The target is a two-component transcriptional regulator of the LytTR family from Sphingobacteriaceae, possibly a single domain of it: MRCLICAIVEDEPLAVQMLKGYISKRSDLTLVATIDNVYDFHVIIKRITPDIIFLDFKTPGFDGDVDKILDQISPNSIVINTSASPLSRFRNKEEIENNNKVYELLKPFSLEKFNECIDFLLAIGHFQ

The starting binder is an 88-residue minibinder: MDDDILDVDDLIDAAQKGQQEFLEAIEKGNSPEVVKKFINAFDLLAKEFKKGNDYKDIAIAWFFSSFKSALEDLLEDIIDFEKELKKQ

Predicted structure:
């Protein structure tokens, strides 16, 4: 099984610290970017296609238009919502579906819940 | 696995469940002033636990900062709803 590359989109240092720690405990994940604002997001996401993006939609510069943010992400990337609120709270009611697959792992979350999320994604075969 | 790590995971899981139950209860109360007081209290608690260096203190700080963020989202919703009512 190949090592999956992942990126963190989060501006809160505590969340970044916890996520980095969780990722470092998995031999099947490699962190390639930590992004804390919308400008760096636009630049970096064009140059890399992470397998997994841990995304807090409250990161500075995201103006609450979740679908526009998701449209910038390759459909080959899995998005994990690590915000404090479910994706439905950020979305226009009429736009509940898009091409990106988004999974919920709302902060704060345990190492166990993090591992369950990753193991589930690996088991359903998105990355082969 | 370290016993300290297992204990912290249990605390985070319990805190996440309590957070969801608390947000549901506060939404029923629908008072911006109460929500603002909890936001301030959780901000202060997160800052205090950040002073610690061990995994447990950092996890507790993360819980309070995450809870604060969820309450900020709720406050935005309450304010937006009140604005819509005043347009009628």
């Amino acid at each position: 099984m190949r090592c999956l590359i992942c990126a963190i989109v989060e501006d809160e240092p505590l969340a970044v610290q916890m996520l980095k720690g969780y990722i470092s405990k998995r031999s099947d994940l490699t962190l390639v970017a930590t992004i804390d604002n919308v400008y760096d997001f636009h630049v970096i996401i064009k140059r890399i296609t992470p397998d997994i993006i841990f995304l807090d939609f409250k990161t500075p510069g995201f103006d609450g238009d979740v679908d526009k943010i998701l449209d910038q992400i390759s459909p080959n990337s899995i998005v994990i919502n690590t915000s404090a609120s479910p994706l439905s709270r950020f979305r226009n009611k009429e736009e509940i579906e898009n091409n990106n697959k988004v999974y919920e792992l709302l902060k704060p979350f345990s190492l166990e819940k993090f591992n369950e999320c990753i193991d589930f994604l690996l088991a359903i075969g998105h990355f082969q | 696995m370290d016993d300290d790590i297992l204990d912290v995971d249990d605390l985070i899981d319990a805190a996440q469940k309590g957070q969801q139950e608390f947000l549901e209860a506060i939404e029923k109360g629908n008072s911006p002033e109460v929500v603002k007081k909890f936001i301030n209290a959780f901000d202060l608690l997160a800052k205090e636990f950040k002073k610690g260096n061990d995994y447990k203190d950092i996890a507790i700080a993360w819980f309070f900062s995450s809870f604060k963020s969820a309450l900020e989202d709720l406050l935005e919703d309450i304010i937006d709803f009140e604005k819509e009512l005043k347009k009628q």

The site combines target Leu14, Ala15, Met18 and Tyr22, all helical, with the loop from Leu106 to Ser110 and the helix that follows. Target Lys58, Ser85 and Arg89 add a polar, positively charged patch. Binder helix 1 lies along the loop, while helix 3 runs from the nonpolar residues to the charged patch. Every structure and every effect on binding described here is predicted by computation, not measured.

The first design makes the replacement W62L in binder helix 3, and predicted binding is reduced. Trp62 sits between target Leu14, Ala15, Met18 and Tyr22 and the loop residues Lys107, Pro108 and Phe109. With leucine, the calculation cannot place the binder reliably. Leucine is still hydrophobic, but it probably lacks the reach and flat surface with which an aromatic ring spans both parts of the site. The starting sequence remains the working design.

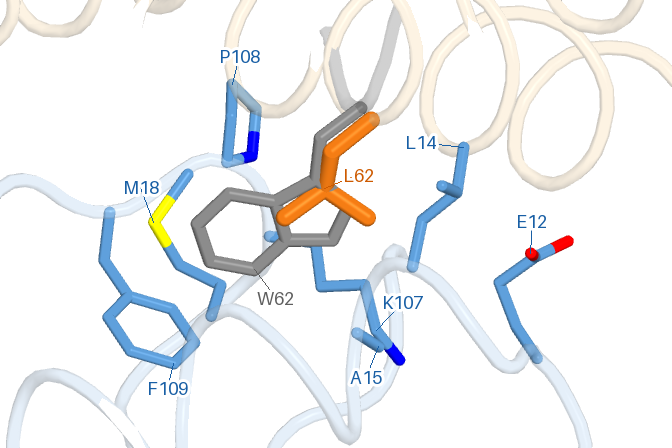
W62L among target Leu14, Met18, Pro108 and Phe109, with the old side chain gray, the new one orange and target residues blue. Throughout, dashed lines are the polar contacts of just the one model drawn; the text counts only contacts that most of the models share.

Pairing I5Y in helix 1 with A70I in helix 3 gives a lower predicted affinity. Binder Ile5 only grazes target Lys25 and Leu111, and tyrosine rests against both. Binder Ala70 lightly touches target Ala84 and Ser85, and isoleucine presses on Ala84. Binder Glu76 also trades its salt bridge with target Lys58 for one with Arg89. Fuller contact brings no benefit here, and either replacement could carry the cost. Neither is kept.

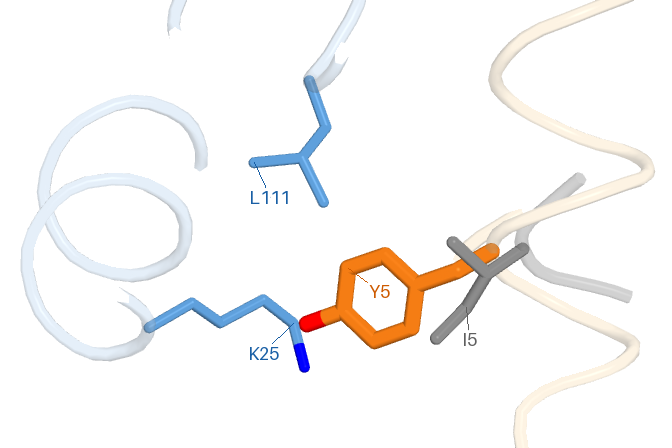
I5Y beside target Lys25 and Leu111.

A design with D9Y and Q16F, both in helix 1, is disfavored by the calculation. Binder Asp9 lies against target Ser110 and Leu111 and hydrogen bonds to the backbone of Leu111 and Glu112, while binder Gln16 bonds to the backbone of target Leu106 and Pro108. The new design has no dependable bound arrangement to inspect. Aspartate is well suited to accepting hydrogen bonds from the exposed amides at the start of a helix, so its loss is a plausible cause, but this pair cannot establish that.

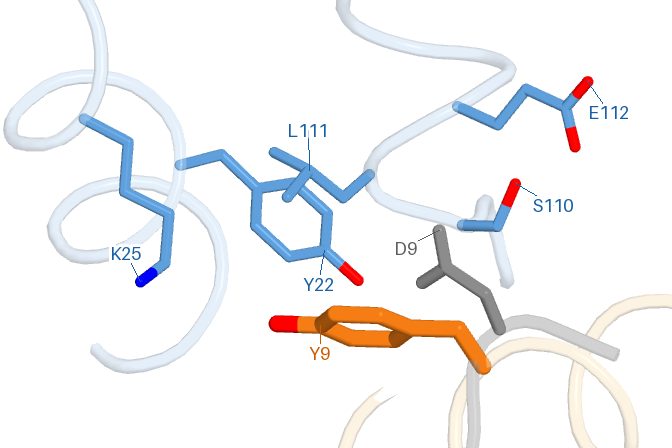
D9Y near target Ser110, Leu111 and Glu112.

With Y55W and I58Y in helix 3, predicted binding is essentially unchanged. Tryptophan at binder position 55 leans on target Met18 just as tyrosine does. At position 58, isoleucine's contact with target Leu14 gives way to a tyrosine contact with Gln17. The larger side chains seem to preserve one interaction and exchange another for something of similar value, and the working design stays as it is.

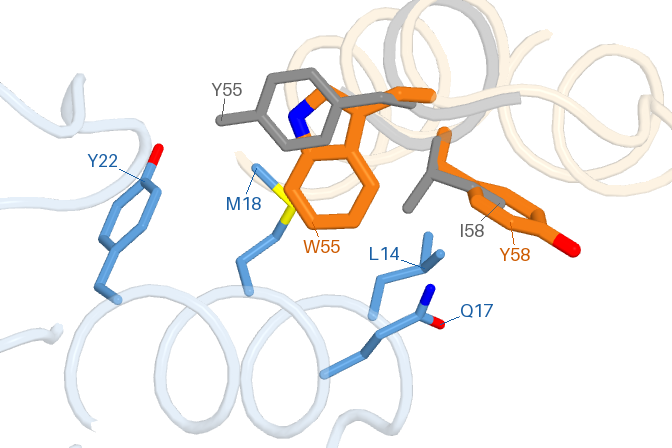
Y55W and I58Y with target Leu14, Gln17, Met18 and Tyr22.

The replacement I12L in helix 1 improves predicted binding. Both side chains sit against target Pro108, Phe109 and Ser110, so the partners alone do not explain the gain. Leucine branches farther from the backbone and generally suits a helix better, which may help it settle onto the loop. Elsewhere, binder Asp73 and Glu76 pick up contacts with target Arg89, and binder Asp9 comes close to the like charge of target Glu112. Leu12 enters the working design.

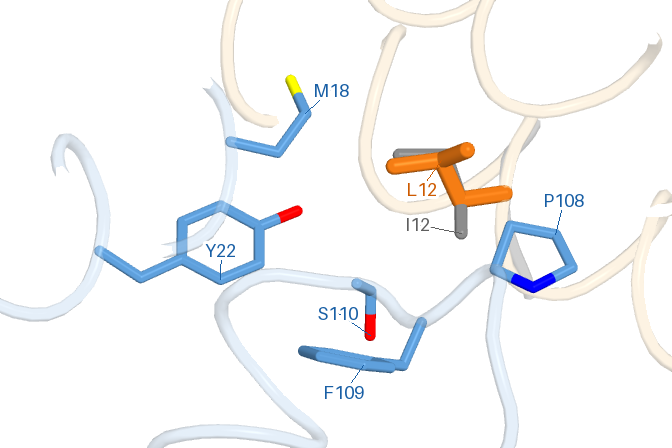
I12L against target Pro108, Phe109 and Ser110.

Next come A59M and D73N in helix 3, and this design is predicted to bind more weakly. Binder Ala59 skims target Met18, and methionine extends toward Tyr22 and Phe109 without making firm contact. Binder Asp73 forms a salt bridge with target Lys58, hydrogen bonds to Ser85 and contacts Arg89. Asparagine keeps the Ser85 bond and still touches Lys58, but loses the salt bridge and the Arg89 contacts. Binder Asp9 also lets go of target Ser110 and Leu111. The missing charge or a shift caused by methionine could be responsible, and both replacements are dropped.

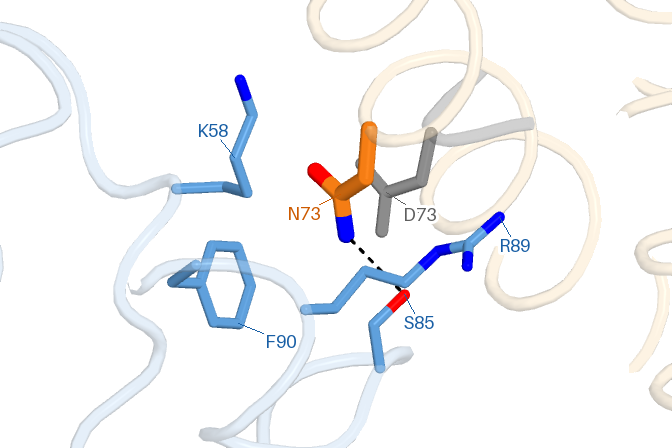
D73N among target Lys58, Ser85, Arg89 and Phe90.

D77K reverses a charge farther along helix 3 and leaves predicted affinity about the same. Binder Asp77 forms a salt bridge with target Arg89, whereas lysine lies against that arginine despite their like charges. Binder Asp73 and Glu76 lose their Arg89 contacts too, while Asp73 settles against target Ser85. Pairing with Arg89 appears to be worth little, as is common for salt bridges exposed to water. Asp77 stays.

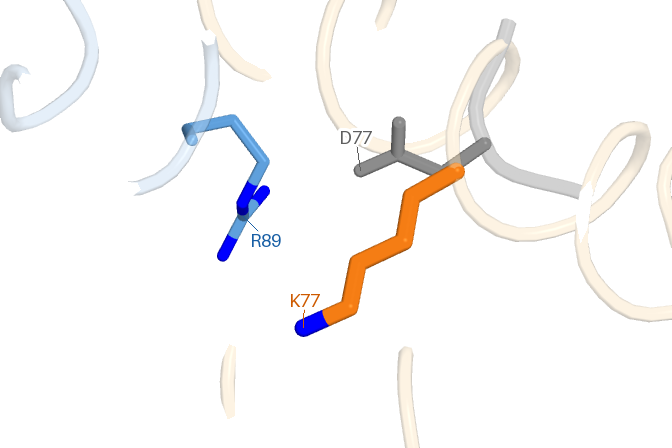
D77K next to target Arg89.

The calculation favors the next design, W62Y. Like tryptophan, tyrosine contacts target Leu14, Ala15, Met18, Lys107 and Pro108. Where tryptophan rests on target Phe109, however, tyrosine hydrogen bonds to that residue's backbone. Binder Leu12 meanwhile loses its contact with target Pro108. Taken with the leucine result, this suggests that the position needs an aromatic ring to cover the nonpolar surface and benefits from a hydroxyl that can pair with the loop backbone. Tyr62 joins Leu12 in the working design.

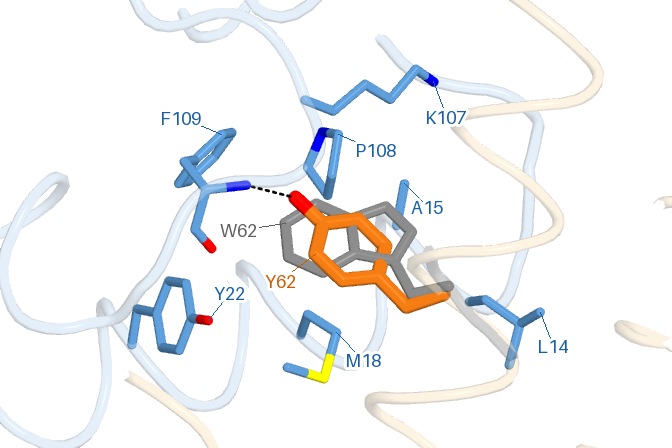
W62Y surrounded by target Leu14, Ala15, Met18, Lys107, Pro108 and Phe109.

With A70W in helix 3, predicted binding is greatly reduced. Binder Ala70 only brushes target Ala84, and tryptophan lies firmly against it, with no other contact gained or lost. The contacts do not account for so large a drop. One reading is that helix 3 passes too close to the target here to accommodate a bulky ring, which would also fit the earlier design containing A70I. Alanine is retained.

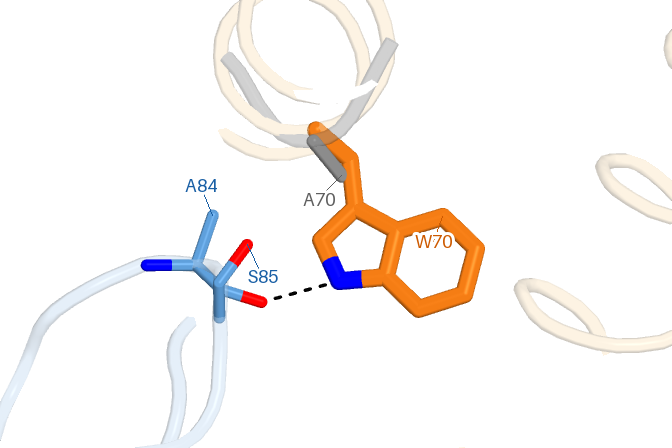
A70W facing target Ala84 and Ser85.

E76K, also in helix 3, makes no appreciable difference to predicted affinity. Binder Glu76 has salt bridges with target Lys58 and Arg89, and lysine finds no lasting partner. Binder Asp73 also loses touch with Arg89. In exchange, binder Glu27 pairs with that arginine and binder Ser69 hydrogen bonds to target Lys58. The charged patch seems able to find substitute partners, which may offset the loss. The working design keeps Glu76.

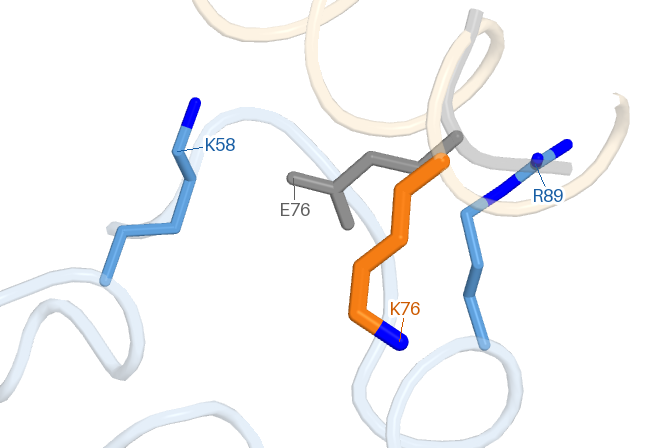
E76K with target Lys58 and Arg89.

After the replacement D77Q, predicted binding is again about level. Glutamine turns the salt bridge with target Arg89 into a hydrogen bond, and binder Glu76 loses its own bridge to that residue. Negative, positive and neutral side chains have now fared alike at binder position 77, so its charge appears to matter little. The replacement is not carried forward.

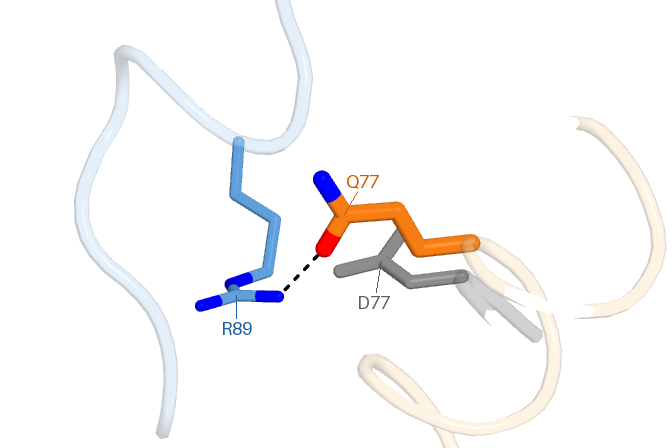
D77Q beside target Arg89.

In helix 1, Q16E lowers predicted affinity. Binder Gln16 hydrogen bonds to the backbone of target Leu106 and Pro108. Glutamate gives up those bonds and forms a salt bridge with target Lys113, and binder Leu12 loses contact with target Phe109. Although similar in shape to glutamine, a charged glutamate cannot donate a hydrogen bond to a backbone carbonyl. The new salt bridge apparently does not make up for the looser hold on the loop, and Gln16 stays.

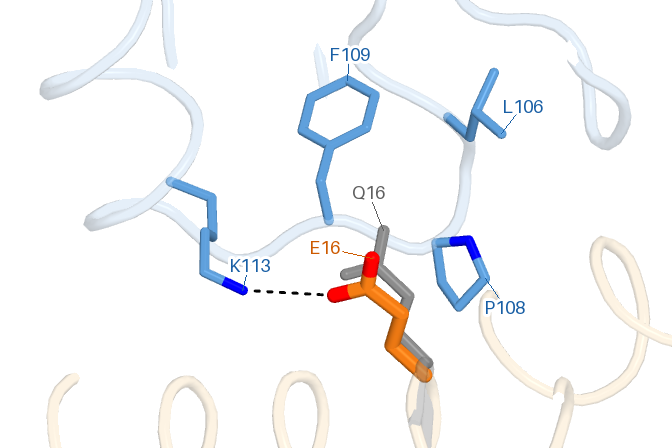
Q16E near target Leu106, Pro108, Phe109 and Lys113.

A design combining Q16F in helix 1 with S65A in helix 3 is predicted to bind more tightly. Phenylalanine lies against target Leu106 and Pro108, replacing glutamine's backbone hydrogen bonds with nonpolar contact to the same residues. Binder Ser65 hydrogen bonds to target Glu12, whereas alanine simply rests against it. Binder Gln19 also gains a hydrogen bond to the backbone of target Lys107.

Unlike glutamate, phenylalanine keeps position 16 on the loop, and aromatic rings generally sit well on proline and leucine. Still, the gain cannot be assigned to either replacement alone. The result does point toward D9Y as the liability in the earlier pairing with Q16F, although the surrounding sequence differs. Phe16 and Ala65 both enter the working design.

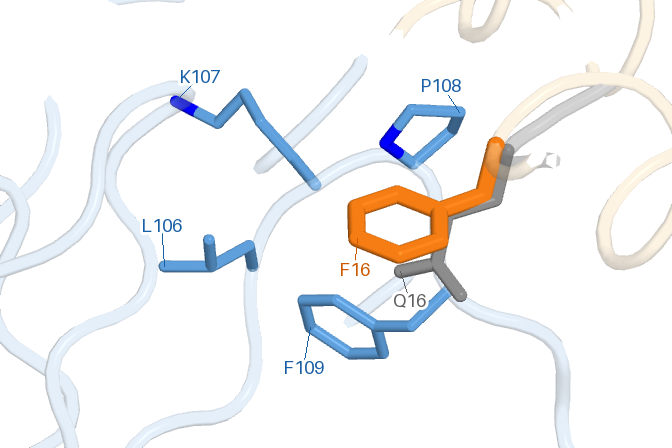
Q16F against target Leu106, Lys107, Pro108 and Phe109.

Y62W restores the original residue in this new setting and is disfavored by the calculation. Tryptophan covers the same target residues as tyrosine, but ordinary contact with Phe109 takes the place of the backbone hydrogen bond. Binder Leu12 and Phe63 gain contact with target Pro108, while binder Gln19 loses its bond to target Lys107 and binder Ala65 leaves target Glu12. Tyrosine is thus preferred in both backgrounds, which supports the idea that hydrogen bonding to the loop is worth more here than a larger ring.

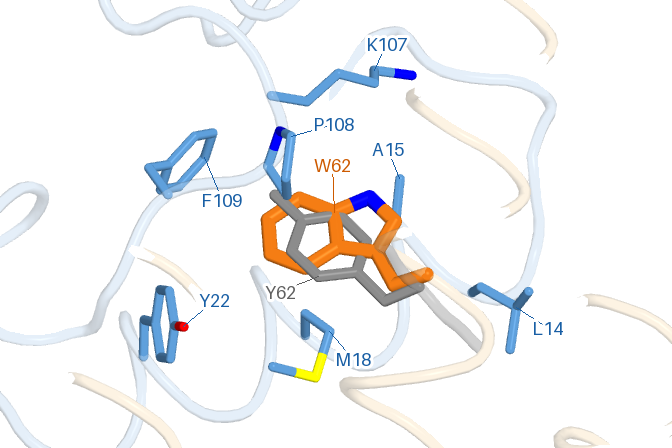
Y62W among target Leu14, Met18, Lys107, Pro108 and Phe109.

For D4L in helix 1 together with D77E in helix 3, predicted affinity is lower. Neither aspartate nor leucine at binder position 4 has a persistent target contact, and glutamate at 77 preserves the salt bridge with target Arg89. Binder Glu27 and Asp73 even gain contacts, with target Arg89 and Ser85 respectively, so the interface offers no clear explanation. Losing an aspartate near the start of a helix might unsettle the binder itself, but that is conjecture. Neither replacement is kept.

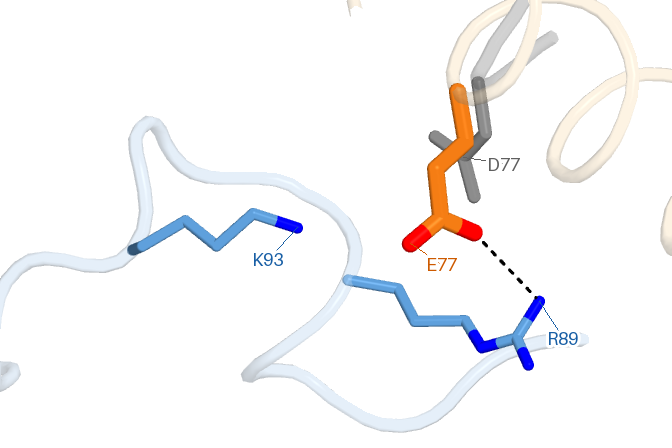
D77E with target Arg89 and Lys93.

When Y62W is combined with D77E, predicted binding is reduced. Binder Glu77 again maintains the bridge to target Arg89, and binder Trp62 again lacks the hydrogen bond to target Phe109. As with Y62W alone, binder Gln19 and Ala65 lose their target contacts, and here binder Phe16 also slips off target Pro108 as Leu12 regains it. Since Y62W is disfavored by itself, it is the likelier cause, and the longer acid does not rescue it.

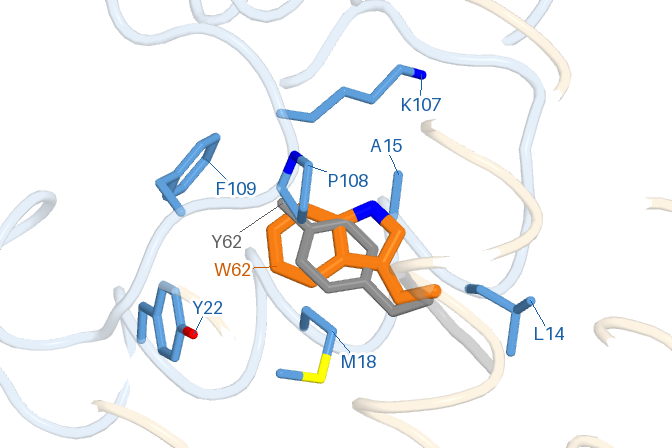
Y62W, from the design that also carries D77E, with target Leu14, Met18, Pro108 and Phe109.

The replacement A46S in helix 2 leaves predicted binding effectively unchanged. Binder Ala46 has no consistent contact with the target, and serine only just reaches target Leu14. The position probably lies too far toward the rim for an added hydroxyl to matter, and alanine stays.

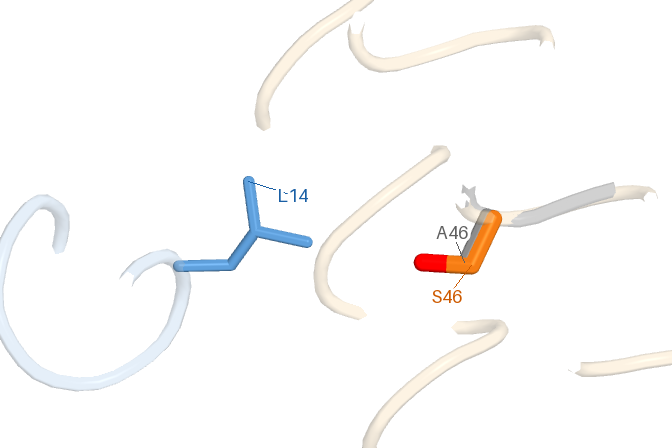
A46S near target Leu14.

The best design overall carries I12L, Q16F, W62Y and S65A. Its interface is modelled with confidence, and it is predicted to bind far more tightly than the starting binder.

Its sequence is: MDDDILDVDDLLDAAFKGQQEFLEAIEKGNSPEVVKKFINAFDLLAKEFKKGNDYKDIAIAYFFASFKSALEDLLEDIIDFEKELKKQ

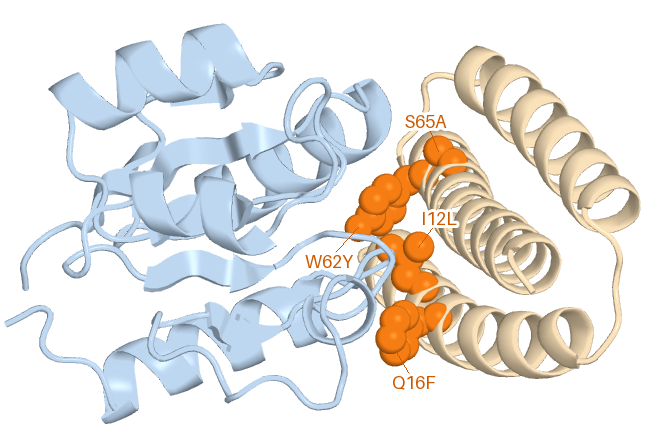
The whole final complex, with the target pale blue, the binder pale orange and the side chains that differ from the start as orange spheres.

The predictions favor a binder that covers the nonpolar surface around target Leu14, Met18 and Pro108 while hydrogen bonding to the target backbone between Lys107 and Glu112. Binder position 62 is central and does best as tyrosine, which supplies both a ring and a bond to the backbone of target Phe109. Along the loop, leucine is preferred to isoleucine at binder position 12, and phenylalanine at 16 is favored together with alanine at 65. The best design also retains binder Asp9 against the backbone of target Leu111 and Glu112, and binder Asp73 at target Lys58 and Ser85, though the evidence for each comes only from paired replacements.

Binder positions 76 and 77 tolerate charge reversal, and the replacements tried at 46, 55 and 58 make little predicted difference. The calculations argue against leucine at 62, a negative charge at 16 and, most strongly, a bulky side chain such as tryptophan at 70, where alanine remains the favored choice.